# Fitting a minibinder to shikimate kinase

The binder covered a largely helical surface of a Bacteroidota shikimate kinase, where exposed hydrophobic side chains lay among charged ones. All structures here were predicted, and every outcome came from comparing a model's interface scores rather than from measurement.

Target sequence: MRYFLIGFMGCGKSTIGKKLAKKIGYSFIDLDRYIESKLYKTILEIFNEKGEAEFRLIETKYLKEVSLFEDIVISTGGGTPCFFENLDLMKSSGKVIYLHLEHQALVNRLLNSKRYDRPLLEKLNRDDLDIFVSNKMSEREAFYEQAHIKISALSIDIDELATKIL

Starting binder, 80 residues: QHDWLERLLDFIADHEQDTERFKREVTELFRKRAGISDAQAQEMLGLDDESFEQAAQKLISALLQGYRDAAARRRRKKRR

Modelled complex:
């Protein structure tokens, strides 16, 4: 079986994905890390060199590749479901789990980012960030809500999630 | 246009190591997308970690304020 995690930035897709994979005895792939390993470049380097349109083509190519693996949990980027036929591919090749947080909770996570000795985001204006996150979420909500399973990422119970999908 | 700013915020939030690669990638994104000059980019790359963080915070704050201002202008245009 294949499980795809979708959701906005800061919802915890990779953290929850790793824990879920461990709990159910599956492998774990972060799609962004997979792309980086194949191209020997970071996502930002790829984006800087090729731009968004070409990055989305690259992303779709590697999504197709990882969608052929068995017994795997795949975390995707925040924009992955919103381009080409990516959402349909994920829904037809496995189960799609939307990790949901309200935009205010996403803003809180960004402002409180503990990556760590790098508190770059903590002094940002909350209202400006709230408007940005809210508008970006509004653009993507129609894609995320098409997931097979929607679950709150605010206080997730990995044991409960594993029971629900097994 | 704004997908690069989201990508930047996501990268900053999820970055696990403080490396010269981190400074280079963030600065290059600013140069290509935020309109800082090559000279400004070189100055940023020469900063110590605390000075780099302060400079980056100022740029991100200005970009978010610009996004907010543009969003407000779109709402006024729609009401006409």

Binder helix 1 ran past the target's Met9, Phe47 and Phe132, helix 2 faced Thr42 through Asn48, and helix 4 followed Arg118 through Asn135. Each design was built from the running best and compared with it. Below, substituted residues belong to the binder, and the residues they contact belong to the target.

## 1. Leu29→Thr

Leu29, in helix 2, only grazed the target's Leu44 and Asn48. With threonine there, predicted binding improved, and this design became the running best. Thr29 hydrogen-bonded to Asn48, so a small polar side chain probably suited this spot better than an underused leucine. The gain came even though binder Tyr67 lost its hydrogen bond to Asn135.

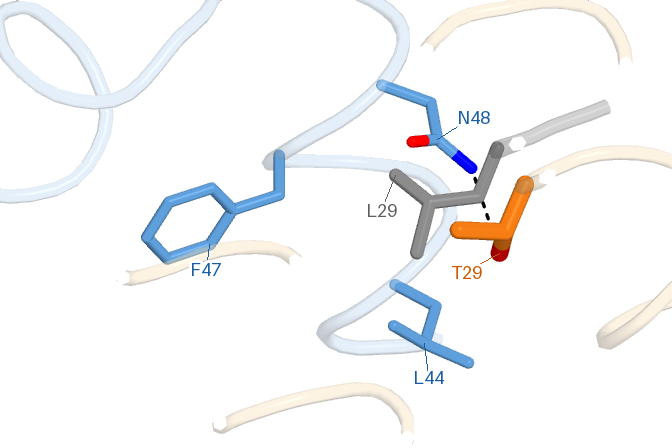
Leu29→Thr beside Leu44, Phe47 and Asn48, with the old side chain gray, the new one orange and target residues blue. The close-ups each come from a single predicted structure, whose polar contacts are dashed; only those that persist from model to model count as bonds in the text.

## 2. Gln1→His

Gln1, at the binder's N-terminus, brushed the target's Glu52, Lys136 and Glu139. Predicted binding was essentially unchanged, so the running best stood. His1 grazed only Glu52, suggesting that neither residue contributed much from this loose end.

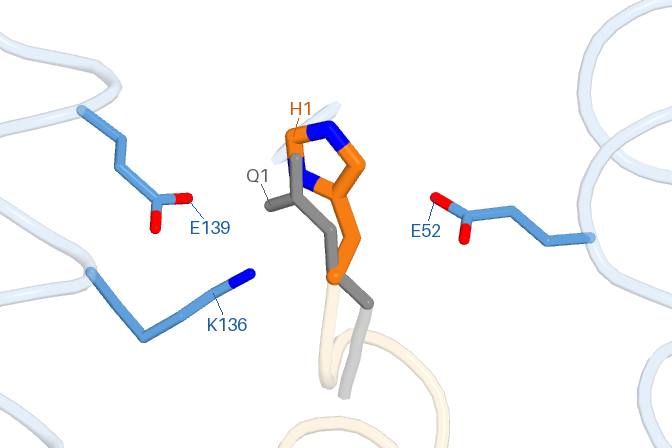
Gln1→His near the target's Glu52, Lys136 and Glu139.

## 3. Asp14→Trp, Leu64→Met and Arg68→Glu

Asp14, in helix 1, had little contact with the target's Arg115. In helix 4, Leu64 rested on Leu124, Leu129 and Phe132, while Arg68 paired with Asp128 and lay against Ile131.

The design was inferior by the score and was dropped. Trp14 reached Gly10 and Leu110, Met64 traded Leu124 for Asp128, and Glu68 put a negative charge beside Asp128. Turning a salt bridge into repulsion was a plausible cost, though no substitution could be blamed individually.

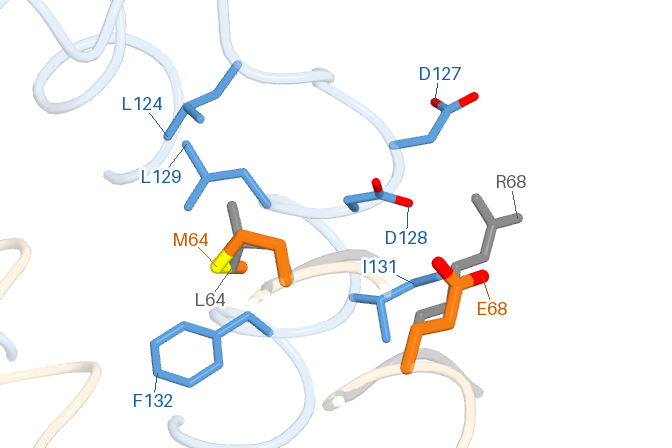
Leu64→Met and Arg68→Glu with the target's Leu124, Asp128, Leu129, Ile131 and Phe132.

## 4. Leu8→Val, Glu53→Phe and Arg68→Phe

Leu8, in helix 1, skimmed the target's Leu44. Glu53 and Arg68, both in helix 4, formed salt bridges with Arg118 and Asp128, respectively. This combination came out far behind in the prediction and was discarded. The model could not place the binder with confidence, leaving no new contacts to interpret. Replacing two charge partners with uncharged rings may have contributed.

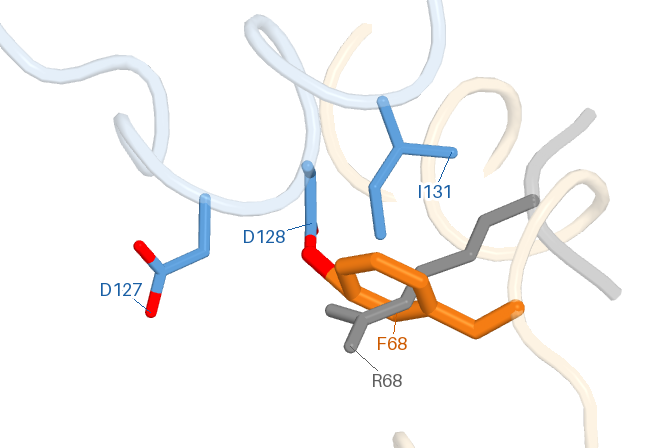
Arg68→Phe near the target's Asp127, Asp128 and Ile131.

## 5. Arg33→Lys, Ile60→Val and Leu64→Ser

Binder Arg33, in helix 2, hydrogen-bonded to the backbone of the target's Phe47. Ile60 leaned on Leu124, and Leu64 on Leu124, Leu129 and Phe132. Predicted binding was greatly reduced, and the design was set aside. No reliable pose emerged. Shrinking two neighboring hydrophobic residues could have undermined helix 4's grip, although their effect was inseparable from that of Lys33.

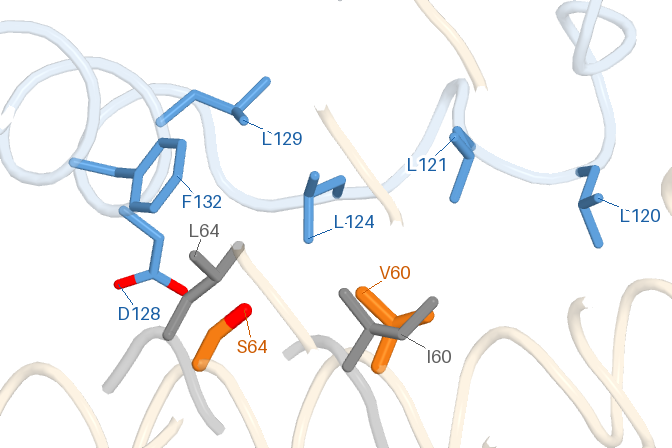
Leu64→Ser and Ile60→Val facing the target's Leu120, Leu124, Leu129 and Phe132.

## 6. Leu9→Val

Leu9, in helix 1, sat against the target's Met9 and Phe132. This single substitution left the design far inferior by the score, so leucine stayed. Val9 kept Met9 and touched Leu110 but no longer met Phe132. Valine is shorter and less favorable in helices, and it probably could not span the same hydrophobic space.

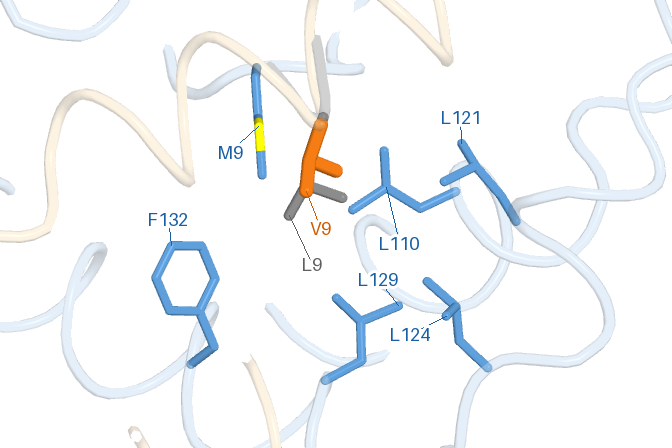
Leu9→Val among the target's Met9, Leu110, Leu121 and Phe132.

## 7. Leu5→Asp, Tyr67→Asn and Arg68→Tyr

Leu5, in helix 1, contacted the target's Phe132. Tyr67, in helix 4, lay across Ile131, Phe132 and Asn135, and Arg68 engaged Asp128 and Ile131.

The design fell far behind in the prediction and was not kept. Asp5 still touched Phe132 and gained a salt bridge to Lys136, but neither Asn67 nor Tyr68 held a consistent contact. Binder Glu6 also slipped off Phe8 and Phe132. Together, the substitutions seemed to strip hydrophobic cover from the region around Phe132.

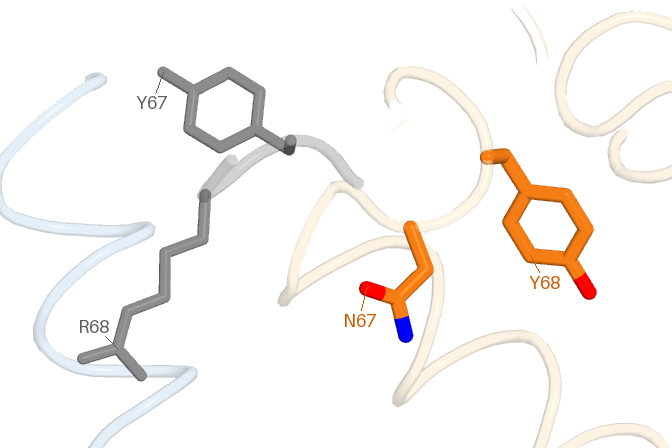
Tyr67→Asn and Arg68→Tyr, with the earlier binder superimposed on the new pose.

## 8. Gln65→Arg

Gln65, in helix 4, made only glancing contact with the target's Asp128. The arginine design was superior by the score and became the running best, retaining Thr29. Arg65 was just as lightly engaged, so the contacts did not explain the gain. Longer-range attraction to the acidic Asp128 was one possibility.

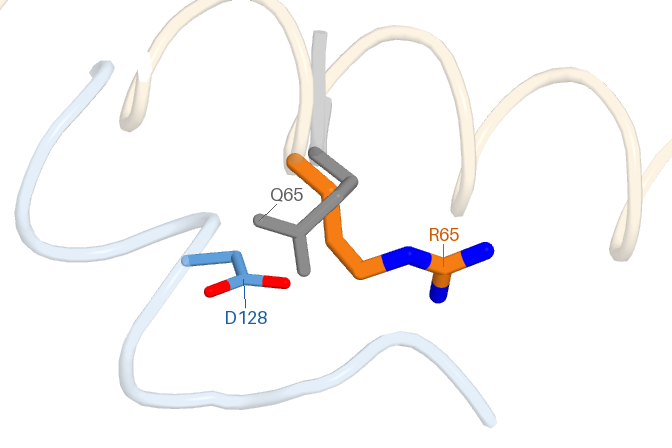
Gln65→Arg near the target's Asp128.

## 9. Asp14→Asn

In the running best, Asp14 formed a salt bridge with the target's Arg33. Removing the charge left predicted binding about the same, and the substitution was not adopted. Asn14 merely brushed Arg115 and Arg118, while binder Leu8, Gln17 and Glu53 picked up contacts. Either the bridge mattered little or these additions offset its loss.

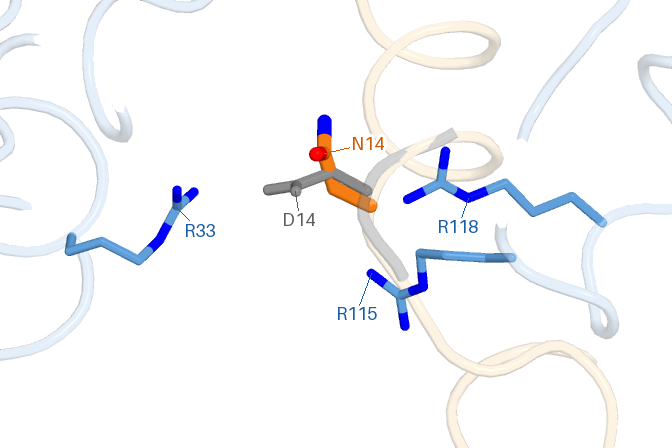
Asp14→Asn with the target's Arg33, Arg115 and Arg118.

## 10. Tyr67→Trp

Tyr67 covered the target's Ile131, Phe132 and Asn135, and was again hydrogen-bonded to Asn135. Tryptophan reduced predicted binding, so tyrosine remained. Trp67 touched the same residues without the hydrogen bond. Because design 1 had improved while losing that bond, a poorer fit of the bulkier ring seemed the likelier cause.

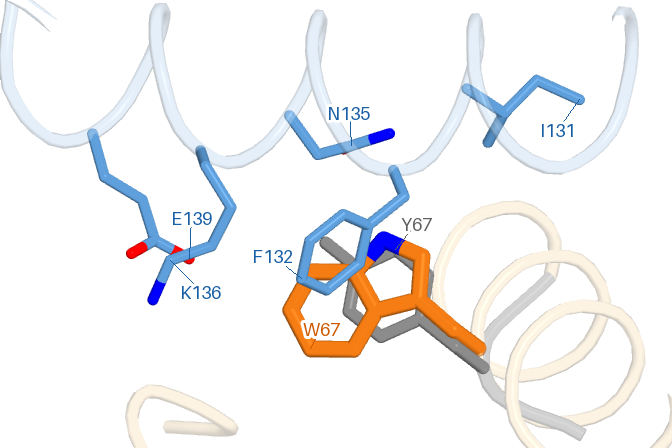
Tyr67→Trp beside the target's Ile131, Phe132 and Asn135.

## 11. Asp3→Asn

Asp3, at the start of helix 1, formed salt bridges with the target's Arg56, Lys136 and Arg140 but also pressed against the like-charged Glu52. The asparagine design drew level in the prediction, and the running best stood. Asn3 hydrogen-bonded to Glu52, Lys136 and Arg140. These bonds and the relief of repulsion probably balanced the lost salt bridges.

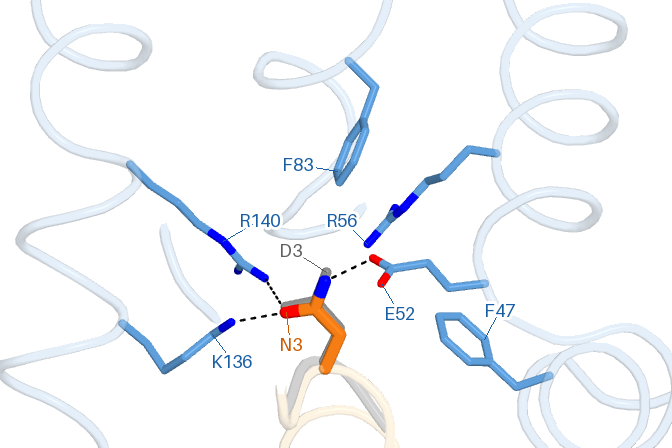
Asp3→Asn among the target's Glu52, Arg56, Lys136 and Arg140.

## 12. Leu5→Val

Leu5 had the target's Phe132 as its partner. By the score, valine was inferior, and it was not carried forward. Val5 still touched Phe132, so the contacts alone did not account for the loss. A smaller side chain may have covered the ring less fully or supported the helix less well.

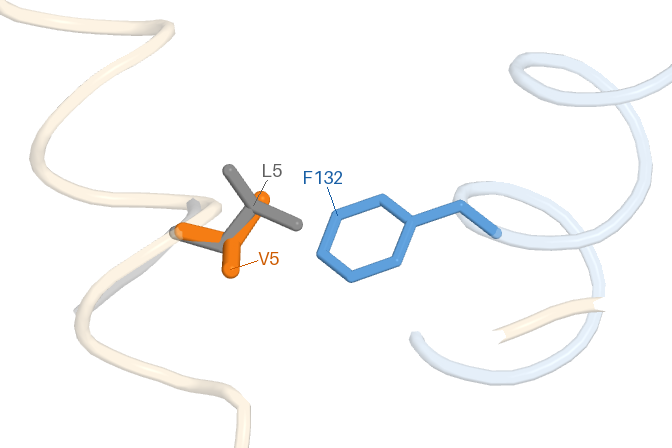
Leu5→Val against the target's Phe132.

## 13. Gln57→Trp

Gln57, in helix 4, lay against the target's Lys123 and hydrogen-bonded to its backbone. Predicted binding hardly moved, and glutamine was retained. Trp57 preserved both interactions and added Leu124, while binder His15, Phe22 and Glu53 gained contacts with Arg115. The position apparently had room for a large ring, but the additional contacts brought no net benefit.

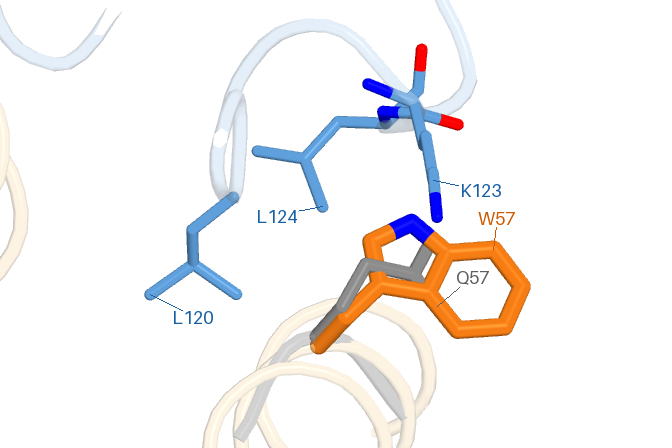
Gln57→Trp beside the target's Leu120, Lys123 and Leu124.

## 14. Asp3→Glu

Asp3 sat beside the target's Glu52, bridging to Arg56, Lys136 and Arg140. Lengthening it by one carbon put the design behind in the prediction, so aspartate stayed. Glu3 kept those bridges and the nearby like charge, and also touched Phe47. The contacts gave no clear reason for the loss. Since the similarly sized asparagine had been tolerated, length may have mattered more than charge.

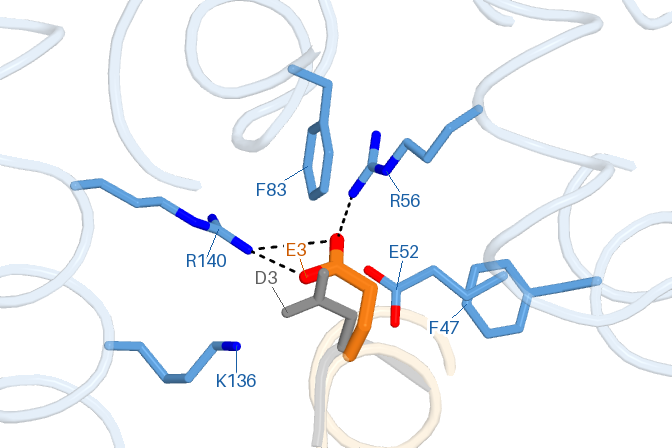
Asp3→Glu with the target's Phe47, Glu52, Arg56, Lys136 and Arg140.

## 15. Leu64→Val

Leu64 nestled among the target's Leu124, Leu129 and Phe132. Predicted binding was reduced with valine, and the running best was kept. Val64 touched only Asp128, apparently too short to reach the hydrophobic cluster. The result also suggested that changing Leu64 could have contributed to the losses in designs 3 and 5.

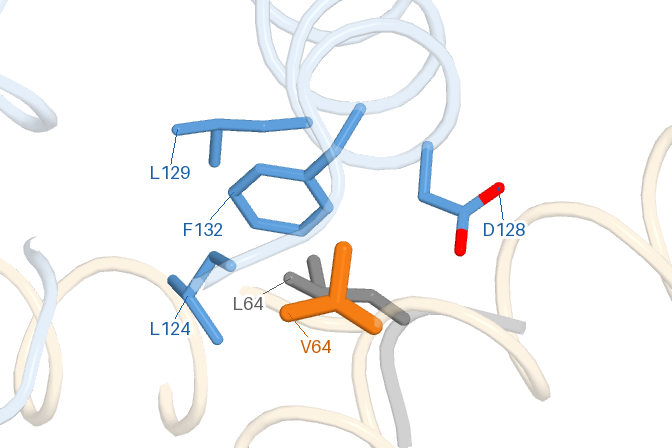
Leu64→Val facing the target's Leu124, Asp128, Leu129 and Phe132.

## 16. Ala13→His, Arg33→Leu and Glu53→Tyr

Ala13, in helix 1, made a backbone hydrogen bond to the target's Ser113. Binder Arg33 bonded to the Phe47 backbone, and Glu53 rested on Arg118.

The combination scored as far inferior and was discarded. His13 contacted Leu110 and Leu121, with a backbone hydrogen bond to Arg118 instead of Ser113. Leu33 only grazed Asn48, and Tyr53 lay on Pro119. Crowding at position 13 and the lost bond to Phe47 were both plausible causes, but neither was isolated.

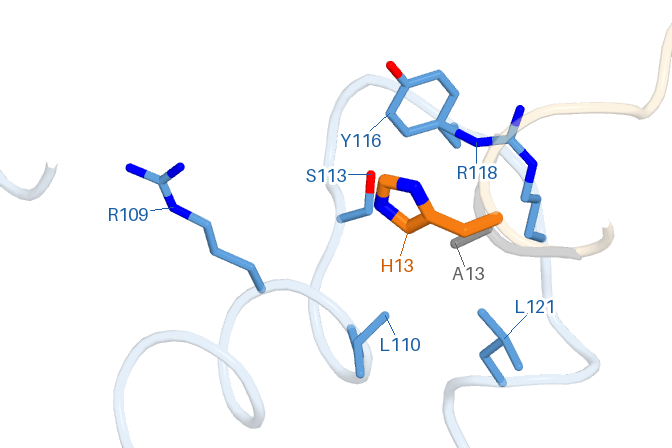
Ala13→His among the target's Leu110, Ser113, Arg118 and Leu121.

## 17. Tyr67→His

Tyr67 spanned the target's Ile131, Phe132 and Asn135 and hydrogen-bonded to the last. Histidine came out behind in the prediction and was not adopted. His67 kept the hydrogen bond and touched Ile131 and Phe132, but no longer packed against Asn135. With both larger and smaller rings faring worse, tyrosine's size and shape appeared to suit this surface.

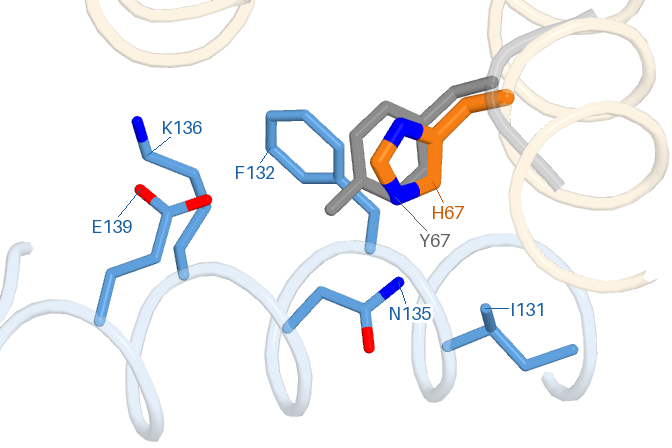
Tyr67→His beside the target's Ile131, Phe132 and Asn135.

## 18. Arg7→Ile, Ser61→Asn and Ala71→Val

Arg7, in helix 1, formed salt bridges with the target's Asp32 and Glu59 and lay against Ile43, Phe47 and Phe55, close to the like-charged Arg56. In helix 4, Ser61 skimmed Leu124 and Asp128, and Ala71 grazed Asn135.

Predicted binding improved, making this the running best. Ile7 settled on Leu44 and Phe47, Asn61 met Leu124 and hydrogen-bonded to the Asn125 backbone, and Val71 rested on Asn135. Binder Leu8 and Thr29 also packed against Leu44, and Arg65 formed a salt bridge with Asp128. Closer packing and relief of repulsion may have outweighed Arg7's lost bridges, though the credit could not be divided among the substitutions.

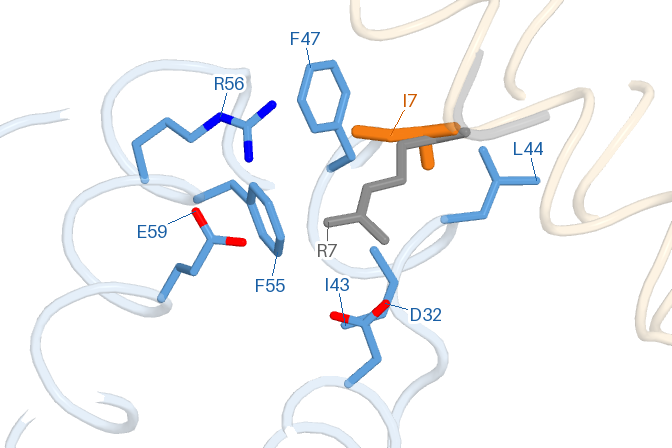
Arg7→Ile with the target's Asp32, Leu44, Phe47, Arg56 and Glu59.

## What the target wants from a binder

Design 18 was the overall best, carrying Arg7→Ile, Leu29→Thr, Ser61→Asn, Gln65→Arg and Ala71→Val. It came out far ahead of the start in the prediction, with a confidently modelled interface.

Final binder: QHDWLEILLDFIADHEQDTERFKREVTETFRKRAGISDAQAQEMLGLDDESFEQAAQKLINALLRGYRDAVARRRRKKRR

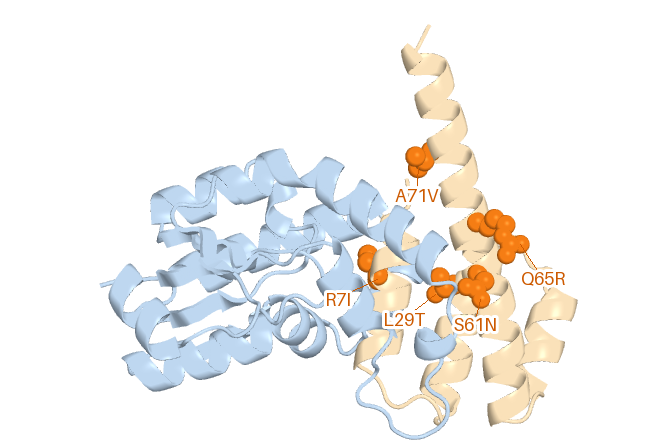
The final complex, with the target pale blue, the binder pale orange and side chains that differ from the start as orange spheres.

The predictions favored hydrophobic cover around the target's Phe132, supplied by leucines at binder positions 5, 9 and 64 and tyrosine at 67. A second patch, at the target's Leu44 and Phe47, held binder Trp4, Ile7, Leu8 and Phe11, although none was varied alone.

Around these patches, the predictions favored binder Thr29 against the target's Asn48, arginine at 65 near Asp128, and a short aspartate or asparagine at position 3. Binder Asn61 and Val71 were supported only together with Ile7, and the case for keeping binder Arg33, Glu53 and Arg68 likewise rested on combined substitutions. Positions 1, 14 and 57 each tolerated an alternative.

The predictions argued against shortening the three leucines to valine, which was costliest at position 9. They also disfavored tryptophan or histidine at 67, glutamate at 3 and, more tentatively, a negative charge facing the target's Asp128.